Engineer: The target is 50S ribosomal protein L11 methyltransferase from Streptomyces, possibly just one domain of it: MKWLLTVPADTDLGGLAARLSTVGVTLLDVAPVPLGDDEVVVQGEGPADLAARVADLGLPVRVNPGSEFDLGF
The starting binder is a nanobody of 118 residues: QVQLVETGGGLVQPGGSLKLSCAASGSVRNIILIGWYRQAPGKQRELVATMLGGVAIISEDSVKGRFTISRDNAKNTVYLQMNSLKPEDTAVYYCNAKQQLEGIVDYWGQGTQVTVSS

This is the structural model for those sequences.
């Protein structure tokens, strides 16, 4: 499944990727999407329980399911 | 290409309400964020509220509790419900979409004026 992960803009994304890989989460190799002044959104692939796995790591990461804006395309 | 068309702006008295609409059309796949910025005269454009996928995010503390963002996927439309409007909310409100293709592509509507005045 695709997931949206919101992190501080100054996050070490390589370090994040390494931590996430320990729980079966893979970050996509695409540009982070700016959210406001201080945050970026990155995309990941992982299991349906990704939010719980990320919470168990204690990382300052908000997790939301990925979706397309228009499901009709 | 994504086209964004804002509607719903206008002149309203303090304490009033407005509902802005942003209709998106074109190739809307992989839109990661779609939402509302505003720019008051002499100020920088600021994020007000956005949809991250299906989740609403209200960016400004000064509008929390007064503004609500929502989307209607069947109509490819995002709404900003603005209640308890104050003169400080006077601005041009812009719809923005961030589409992730090979890189990030920003799309902006032309804006809709909201004026809160007696």
């Amino acid at each position: 499944m695709k997931w949206l992960l919101t992190v501080p803009a100054d996050t070490d994304l390589g370090g994040l990727a390494a931590r996430l890989s320990t729980v079966g989460v893979t970050l996509l190799d695409v540009a982070p999407v700016p959210l406001g002044d201080d945050e970026v959104v990155v995309q990941g692939e992982g299991p349906a329980d990704l939010a719980a796995r990320v919470a168990d790591l204690g990382l300052p990461v908000r997790v939301n399911p990925g979706s397309e804006f228009d499901l009709g395309f | 290409q994504v086209q964004l068309v804002e509607t719903g702006g206008g002149l309203v008295q303090p304490g009033g309400s407005l509902k802005l609409s942003c209709a998106a059309s074109g190739s809307v796949r992989n839109i990661i964020l779609i939402g509302w910025y505003r720019q008051a005269p002499g100020k920088q454009r600021e994020l007000v509220a956005t949809m991250l996928g299906g989740v609403a995010i209200i960016s400004e503390d000064s509008v929390k509790g007064r503004f609500t963002i929502s989307r209607d996927n069947a109509k490819n439309t995002v709404y900003l419900q603005m209640n308890s409007l104050k003169p400080e909310d006077t601005a041009v409100y812009y719809c923005n979409a961030k589409q992730q293709l090979e890189g990030i592509v920003d799309y902006w509507g032309q804006g809709t004026q909201v004026t809160v005045s007696s």
Where on the target does it sit, and what holds it there?

Analyst: First, a caution: all the structures and binding outcomes we discuss are computed predictions, and none has been measured. Residues are numbered sequentially along each chain, so these are not standard antibody numbers.

The modelled site is mostly nonpolar. Target strands supply L4, V33, L35 and V41, with A31 and P32 in a loop beside them. Polar spots lie around this patch: Q43, N64, and D70 in a helix next to F69. In the binder, CDR1 places I32 against target L4 and V33, and L33 against V33 and L35. CDR2 sets L52 on L4 and V41, and V55 on N64. CDR3 brings K98 to V33 and I104 to A31 and V33, while the side chain of Q100 touches V30 and hydrogen-bonds to both the backbone of A31 and Q43. This binder is the first reference.

Engineer: Start with I32→L in CDR1. Both side chains are nonpolar and equal in size, so does the swap matter?

Analyst: It does: the mutant is expected to be a weaker binder, and the reference stays. I32 touches target L4 and V33. L32 keeps V33 but exchanges L4 for Q43, a polar residue. Losing a nonpolar neighbour probably costs something, which suggests that the shape of the side chain counts here as well as its greasiness.

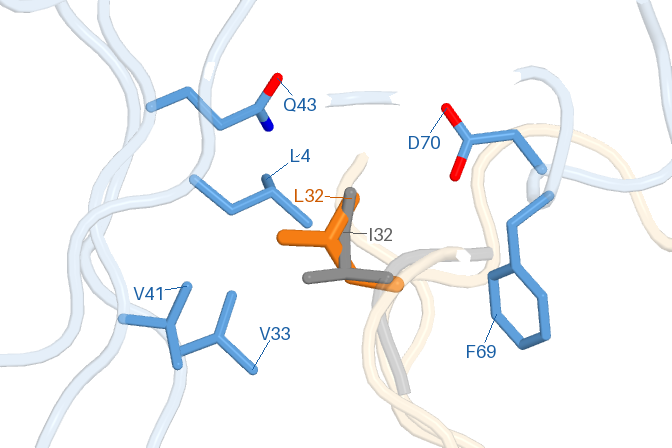
Close-up of I32→L near target residues L4, V33, Q43 and D70, with the old side chain gray, the new one orange and the target's residues blue. Each close-up shows one of several predicted models, with close polar atoms joined by dashes; the text counts only contacts that most of the models share.

Engineer: Next is I57→S, at the far end of CDR2. What does I57 do, and what does serine do instead?

Analyst: The I57→S mutant scores below the reference, which is kept. I57 only grazes target L35 and R62, and S57 makes no steady contact with the target at all. Serine is smaller and polar, so the loss of nonpolar surface may contribute. I104 in CDR3 also loses its contact with A31, and the model doesn't show how the two changes are linked.

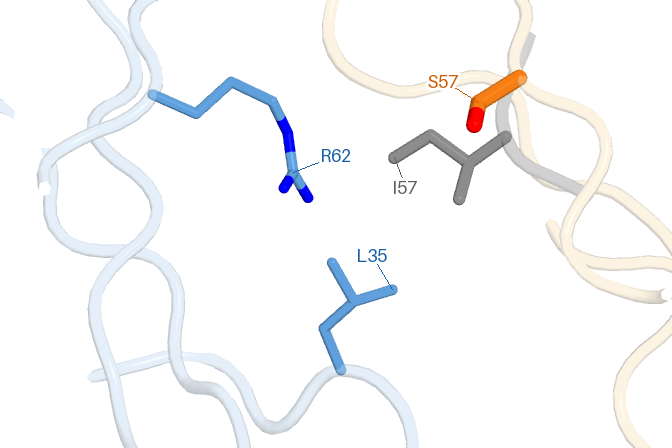
Close-up of I57→S with target residues L35 and R62.

Engineer: L52→S is also in CDR2, but at a residue that sits right on L4 and V41. How does it fare?

Analyst: A large predicted loss, so L52 remains. The leucine covers two nonpolar target residues. With serine, the model settles on no dependable placement, so there are no new contacts to interpret. A short polar side chain is likely a poor substitute on such a greasy surface.

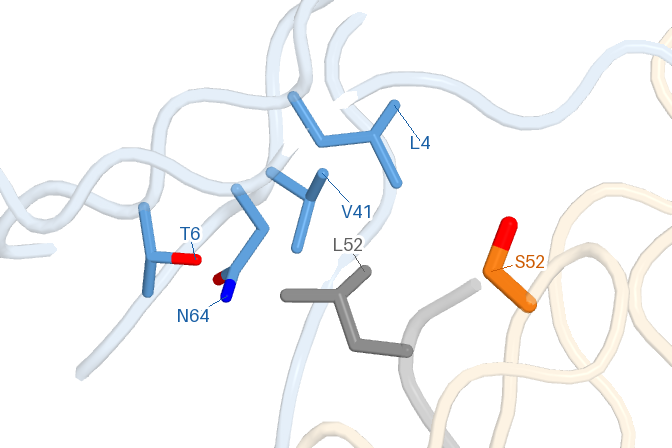
Close-up of L52→S with target residues L4, T6, V41 and N64.

Engineer: Then G53→P, one position along. Glycine has no side chain, so could proline add useful contact?

Analyst: It adds contact, yet the mutant is expected to be a weaker binder and isn't adopted. G53 just brushes target L4, while P53 rests on it more firmly. Proline is bulkier and much more rigid than glycine, and a strained loop may outweigh the extra touch. The contacts alone don't show this.

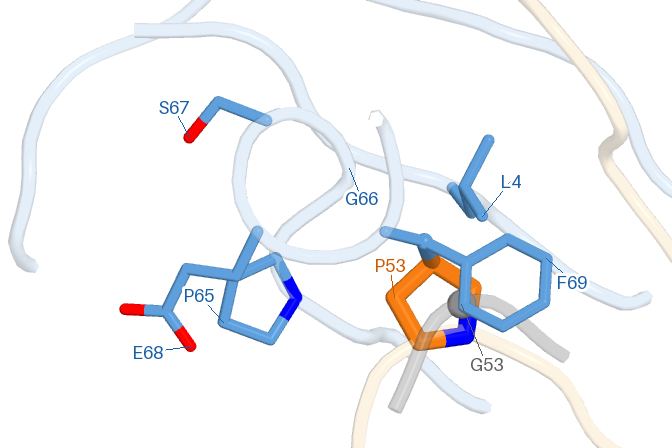
Close-up of G53→P with target residues L4, P65, G66, S67, E68 and F69.

Engineer: Back to CDR1 for I31→R. I31 lies near F69, with the acidic D70 next door. What does a positive charge do there?

Analyst: The mutant scores above the reference, a plain predicted gain, and becomes the new reference. I31 makes only slight contact with target F69. R31 instead lies against D70 and forms a salt bridge with it, a natural match of opposite charges.

The surroundings change too. The binder's N30 forms a backbone-to-backbone hydrogen bond with D70, framework residue R71 adds its own salt bridge to D70, and I32 now reaches Q43. On the other side of the ledger, Q100 loses its hydrogen bond to Q43.

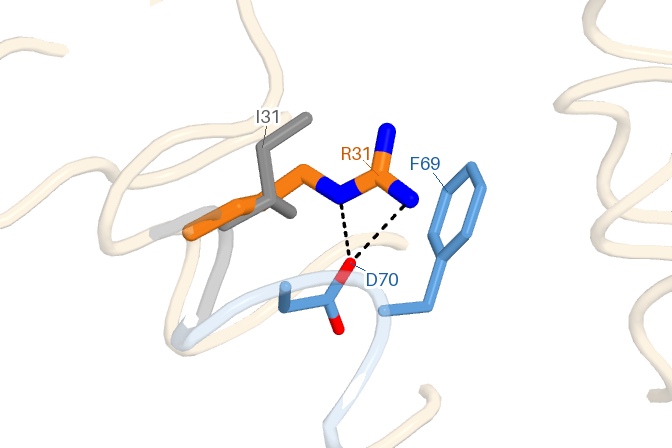
Close-up of I31→R with target residues F69 and D70.

Engineer: With R31 in place, G54→T returns to CDR2. Does a small polar side chain fit where G54 sits?

Analyst: The prediction is far worse, so the glycine stays. G54 has only a light touch on target S67, and with T54 the model finds no placement it can trust. Threonine adds bulk to a position that had none, which may be what the loop can't accommodate.

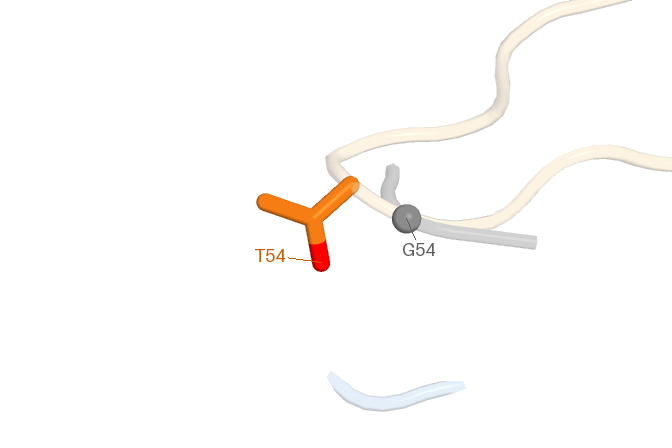
Close-up of G54→T, with no target residue close enough to be drawn.

Engineer: L52→H puts a larger polar group where serine was tried. Is size what L52 provides?

Analyst: Size alone doesn't rescue it: this mutant falls far below the reference, and L52 is retained. The leucine's contacts with target L4 and V41 have no reliable replacement, because the model can't place H52 with any certainty. Like serine, histidine brings polarity to a nonpolar patch, and that is the likely problem.

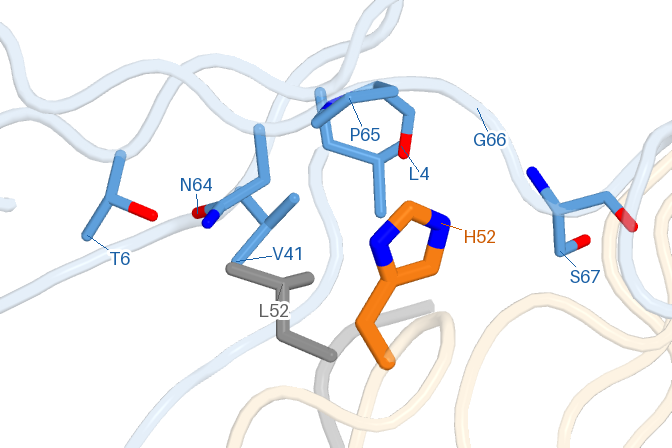
Close-up of L52→H with target residues L4, T6, V41, N64, P65, G66 and S67.

Engineer: V55→S is in CDR2 as well, but V55 faces N64, which is polar. Does that change the picture?

Analyst: Here the mutant is expected to be a stronger binder, by a plain margin, and it takes over as the reference. V55 merely rests against target N64. S55 keeps that contact and adds a hydrogen bond to N64, a polar partner for a polar residue, which probably helps.

Two other contacts appear: L52 now also touches N64, and Q100 regains its hydrogen bond to Q43.

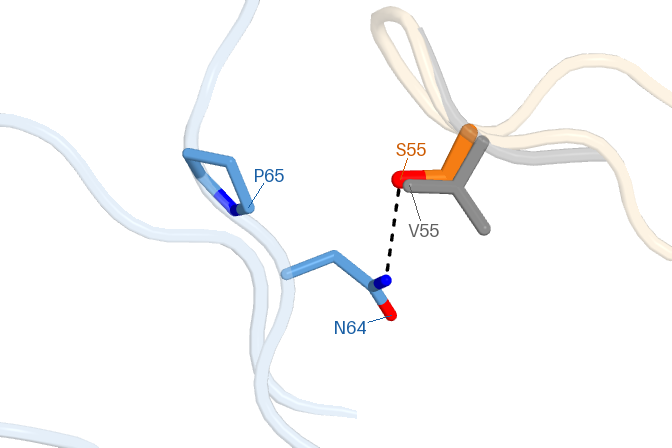
Close-up of V55→S with target residues N64 and P65.

Engineer: So the reference now carries R31 and S55. I32→F revisits CDR1, where I32 by this point touches L4, V33 and V41. Can an aromatic ring cover that patch?

Analyst: Not according to the model, which gives a large predicted loss, and I32 stays. F32 leaves all three of those residues and only skims target D70 and L71, while the whole binder shifts. L47 and T50 move onto L35, and K98 onto P34. However, R31 loses its salt bridge with D70, N30 its backbone hydrogen bond there, and V28 its contact with F69. The ring is probably too large for the space isoleucine fills.

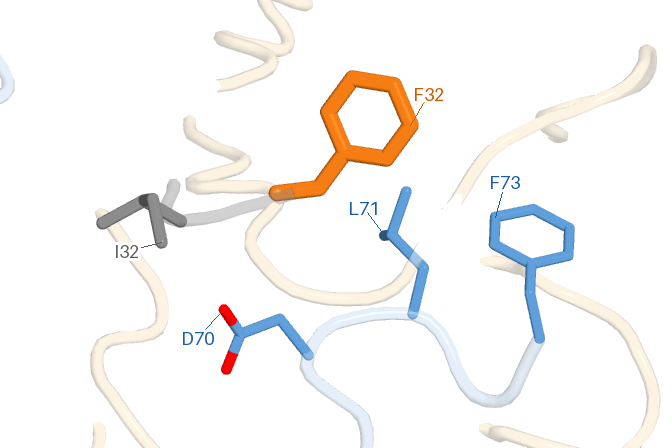
Close-up of I32→F with target residues D70, L71 and F73, the old binder laid onto the new pose.

Engineer: I32→M offers a slimmer, flexible nonpolar chain. Is that easier to fit?

Analyst: It also scores far below the reference, which is unchanged. The binder shifts again. M32 gives up L4, V33 and V41, and what it gains is a backbone-to-backbone hydrogen bond with target G72, which owes nothing to the methionine side chain. I34 reaches L71, and L47 and T50 reach L35, but V28 loses F69, N30 loses its bond to D70, and R31 no longer lies against D70. Being nonpolar is evidently not enough at this position; the compact, branched shape of isoleucine seems to matter.

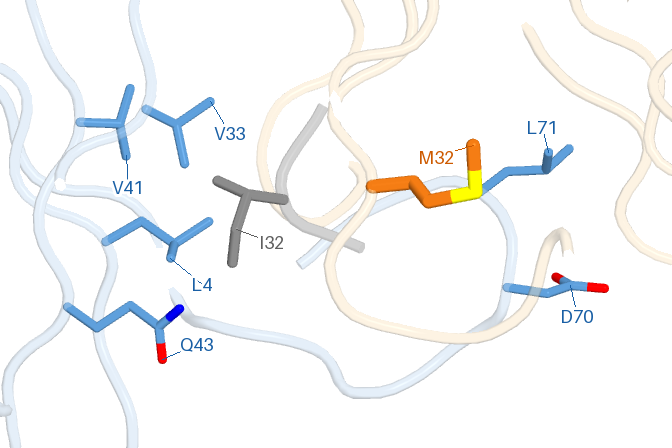
Close-up of I32→M with target residues L4, V33, V41, Q43, D70 and L71.

Engineer: G53→H tries a polar ring at the glycine where proline was tested. What happens?

Analyst: A large predicted loss, and G53 is kept. In the reference this glycine lightly touches target L4, S67 and D70. With H53 the model offers no trustworthy arrangement. Histidine and proline differ in chemistry but both add bulk, so crowding is a reasonable suspicion.

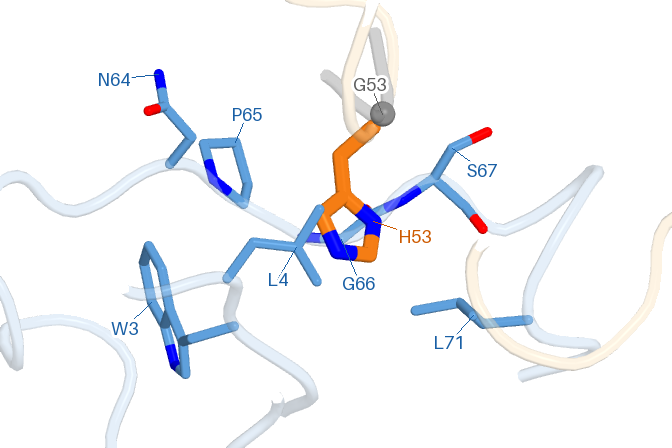
Close-up of G53→H with target residues W3, L4, N64, P65, G66, S67 and L71, the mutant laid onto the earlier design's pose.

Engineer: Over to CDR3 with I104→V, which trims a nonpolar side chain only slightly. Is the difference noticeable?

Analyst: Hardly: the mutant is predicted to bind about as well as the reference, so nothing is carried forward. I104 touches target A31, P32 and V33, while V104 touches V33 and P34. Both side chains are nonpolar and branched, and either seems to suit this nonpolar stretch.

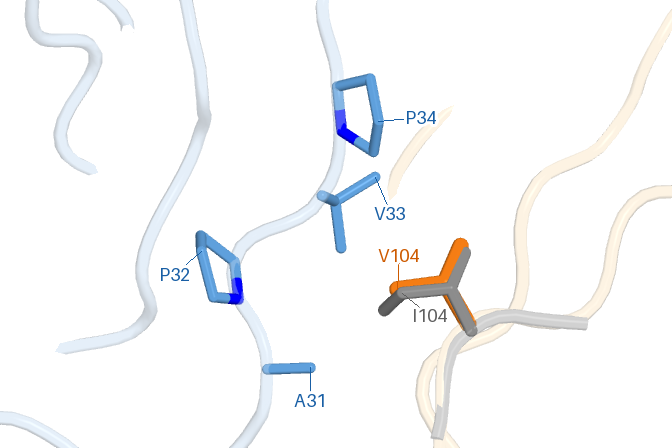
Close-up of I104→V with target residues A31, P32, V33 and P34.

Engineer: K98→L, also in CDR3, replaces a charged side chain that lies on V33. Wouldn't leucine suit a valine better?

Analyst: It sounds sensible, but the mutant is expected to be a weaker binder, and K98 remains. Both K98 and L98 touch target V33, so the listed contacts don't explain the loss. What the lysine contributes beyond that contact is left open.

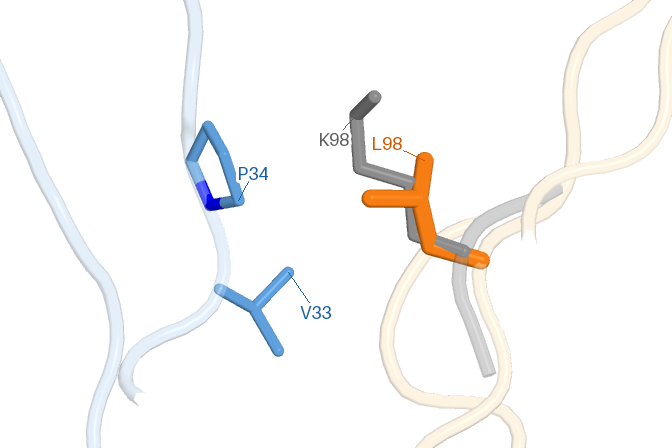
Close-up of K98→L with target residues V33 and P34.

Engineer: I32→W is the largest side chain yet at that CDR1 position. Does the extra surface help?

Analyst: No, it's another large predicted loss, and I32 holds its place. I32's contacts with target L4, V33 and V41 give way to a model with no dependable placement. Tryptophan is much bulkier than isoleucine, so it likely doesn't fit the space available.

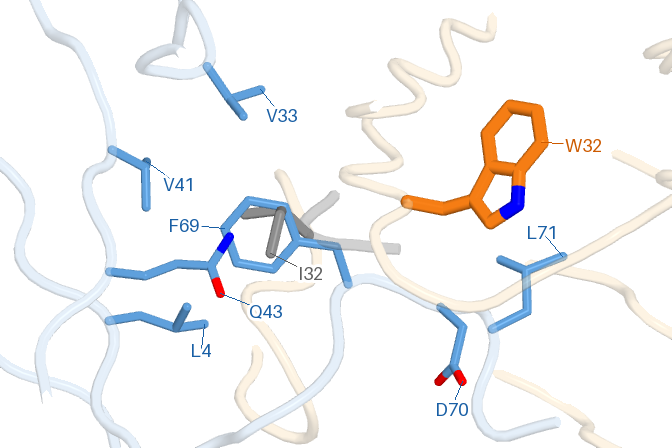
Close-up of I32→W with target residues L4, V33, V41, Q43, F69, D70 and L71.

Engineer: G53→L puts a purely nonpolar side chain at the CDR2 glycine, with L4 nearby. Is that a better match?

Analyst: The mutant scores far below the reference, and the glycine is kept. G53 touches L4, S67 and D70 of the target only lightly, and L53 leaves the model without a reliable pose. Rigid, polar or greasy, each side chain tried here lowers the prediction, which fits the idea that the position has little room for one.

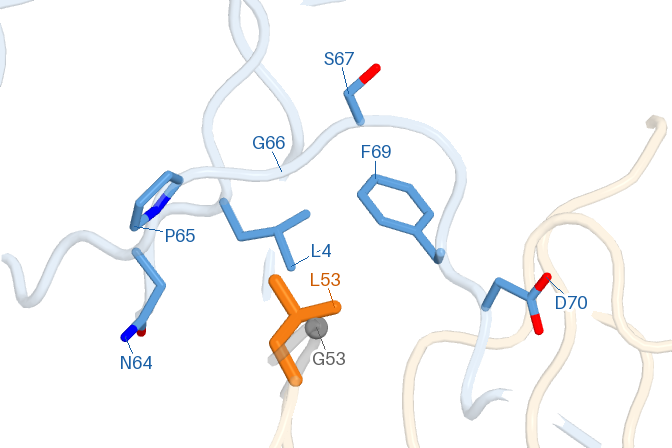
Close-up of G53→L with target residues L4, N64, P65, G66, S67, F69 and D70.

Engineer: L52→Y combines an aromatic ring with a hydroxyl group. L52 now touches L4, V41 and N64, so could tyrosine serve all three?

Analyst: The model says no, and by a wide margin, so L52 stays. It can't place Y52 dependably, and none of the leucine's contacts can be counted on. Tyrosine, like serine and histidine, carries a polar group that leucine lacks, which may be poorly tolerated over L4 and V41.

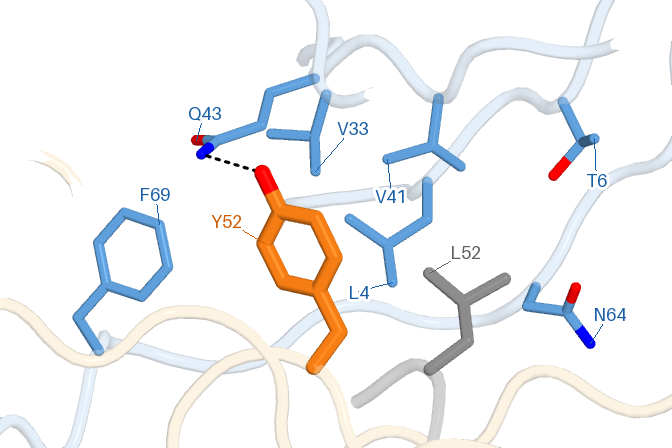
Close-up of L52→Y with target residues L4, T6, V33, V41, Q43, N64 and F69.

Engineer: R31→I restores the original CDR1 residue, now with S55 present. Is the arginine still needed?

Analyst: It appears so: the reversal gives a plain predicted loss, and R31 is retained. R31's salt bridge with target D70 disappears, and the binder shifts so that I31, I34, R71 and N76 all lie against F73. R71 loses its salt bridge to D70 as well, N30 its backbone hydrogen bond there, and V28 its contact with F69. An uncharged side chain can't pair with the acid, which probably explains part of the drop.

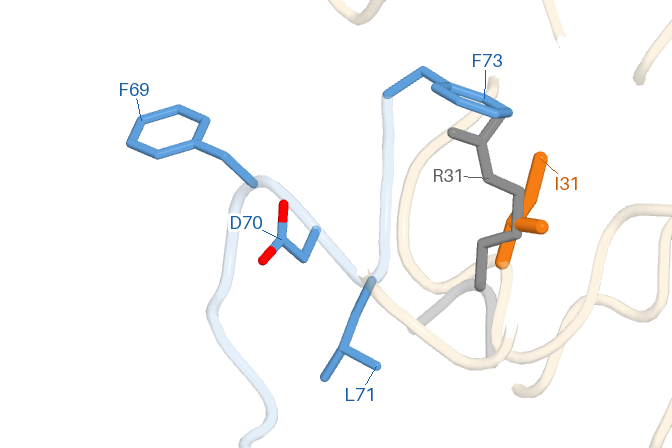
Close-up of R31→I with target residues F69, D70, L71 and F73.

Engineer: And Q100→F in CDR3? Q100 touches V30 and V33, and also hydrogen-bonds to Q43 and the backbone of A31.

Analyst: This mutant falls far below the reference, and Q100 is kept. The model finds no dependable placement for F100. Phenylalanine could in principle cover the valines, but its side chain can't form hydrogen bonds like those glutamine makes, a likely reason for the loss.

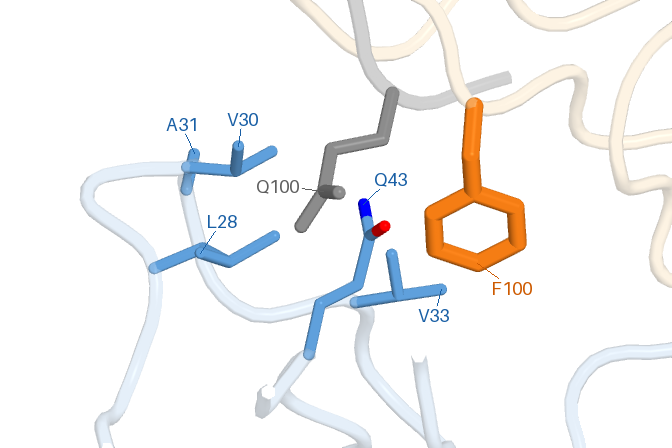
Close-up of Q100→F with target residues L28, V30, A31, V33 and Q43.

Engineer: Which design ends up best overall?

Analyst: The one carrying I31→R/V55→S, which is predicted to be far better than the starting binder. Its modelled interface is held with moderate confidence.
Final sequence: QVQLVETGGGLVQPGGSLKLSCAASGSVRNRILIGWYRQAPGKQRELVATMLGGSAIISEDSVKGRFTISRDNAKNTVYLQMNSLKPEDTAVYYCNAKQQLEGIVDYWGQGTQVTVSS

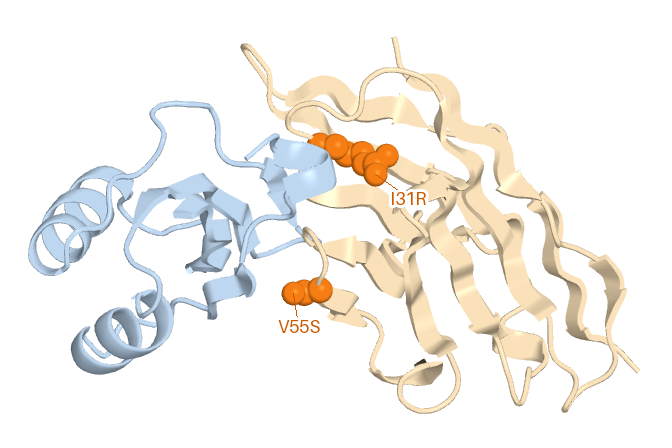
The whole final complex, with the target pale blue, the binder pale orange, and the side chains that differ from the start shown as orange spheres.

Engineer: What does this target want from a binder, then?

Analyst: The predictions favor matching each part of the site with its own chemistry.

Near D70, they favor a positive charge. Arginine at position 31 scores above isoleucine whether position 55 is valine or serine, although neighbouring contacts change along with it. Facing N64, a small side chain that can hydrogen-bond, S55, is preferred to valine.

Over L4, V33 and V41, they favor nonpolar side chains of the right shape. Position 32 wants isoleucine: leucine is predicted to be weaker, and methionine, phenylalanine and tryptophan much weaker. Position 52 wants leucine, and the polar-group carriers serine, histidine and tyrosine are all best avoided. Position 104 accepts isoleucine or valine equally well.

At position 100, keep glutamine, whose side chain bonds to Q43 and the backbone of A31; phenylalanine is strongly disfavored. Keep K98 over leucine and I57 over serine too, though the reason is unclear for K98 and only tentative for I57.

Finally, leave G53 and G54 bare. Every side chain tried at either one lowers the prediction, even where proline gains contact with L4. More contact is not automatically better.

L33 also sits on the nonpolar patch, against V33 and L35, but no substitution tests it, so its importance remains a guess.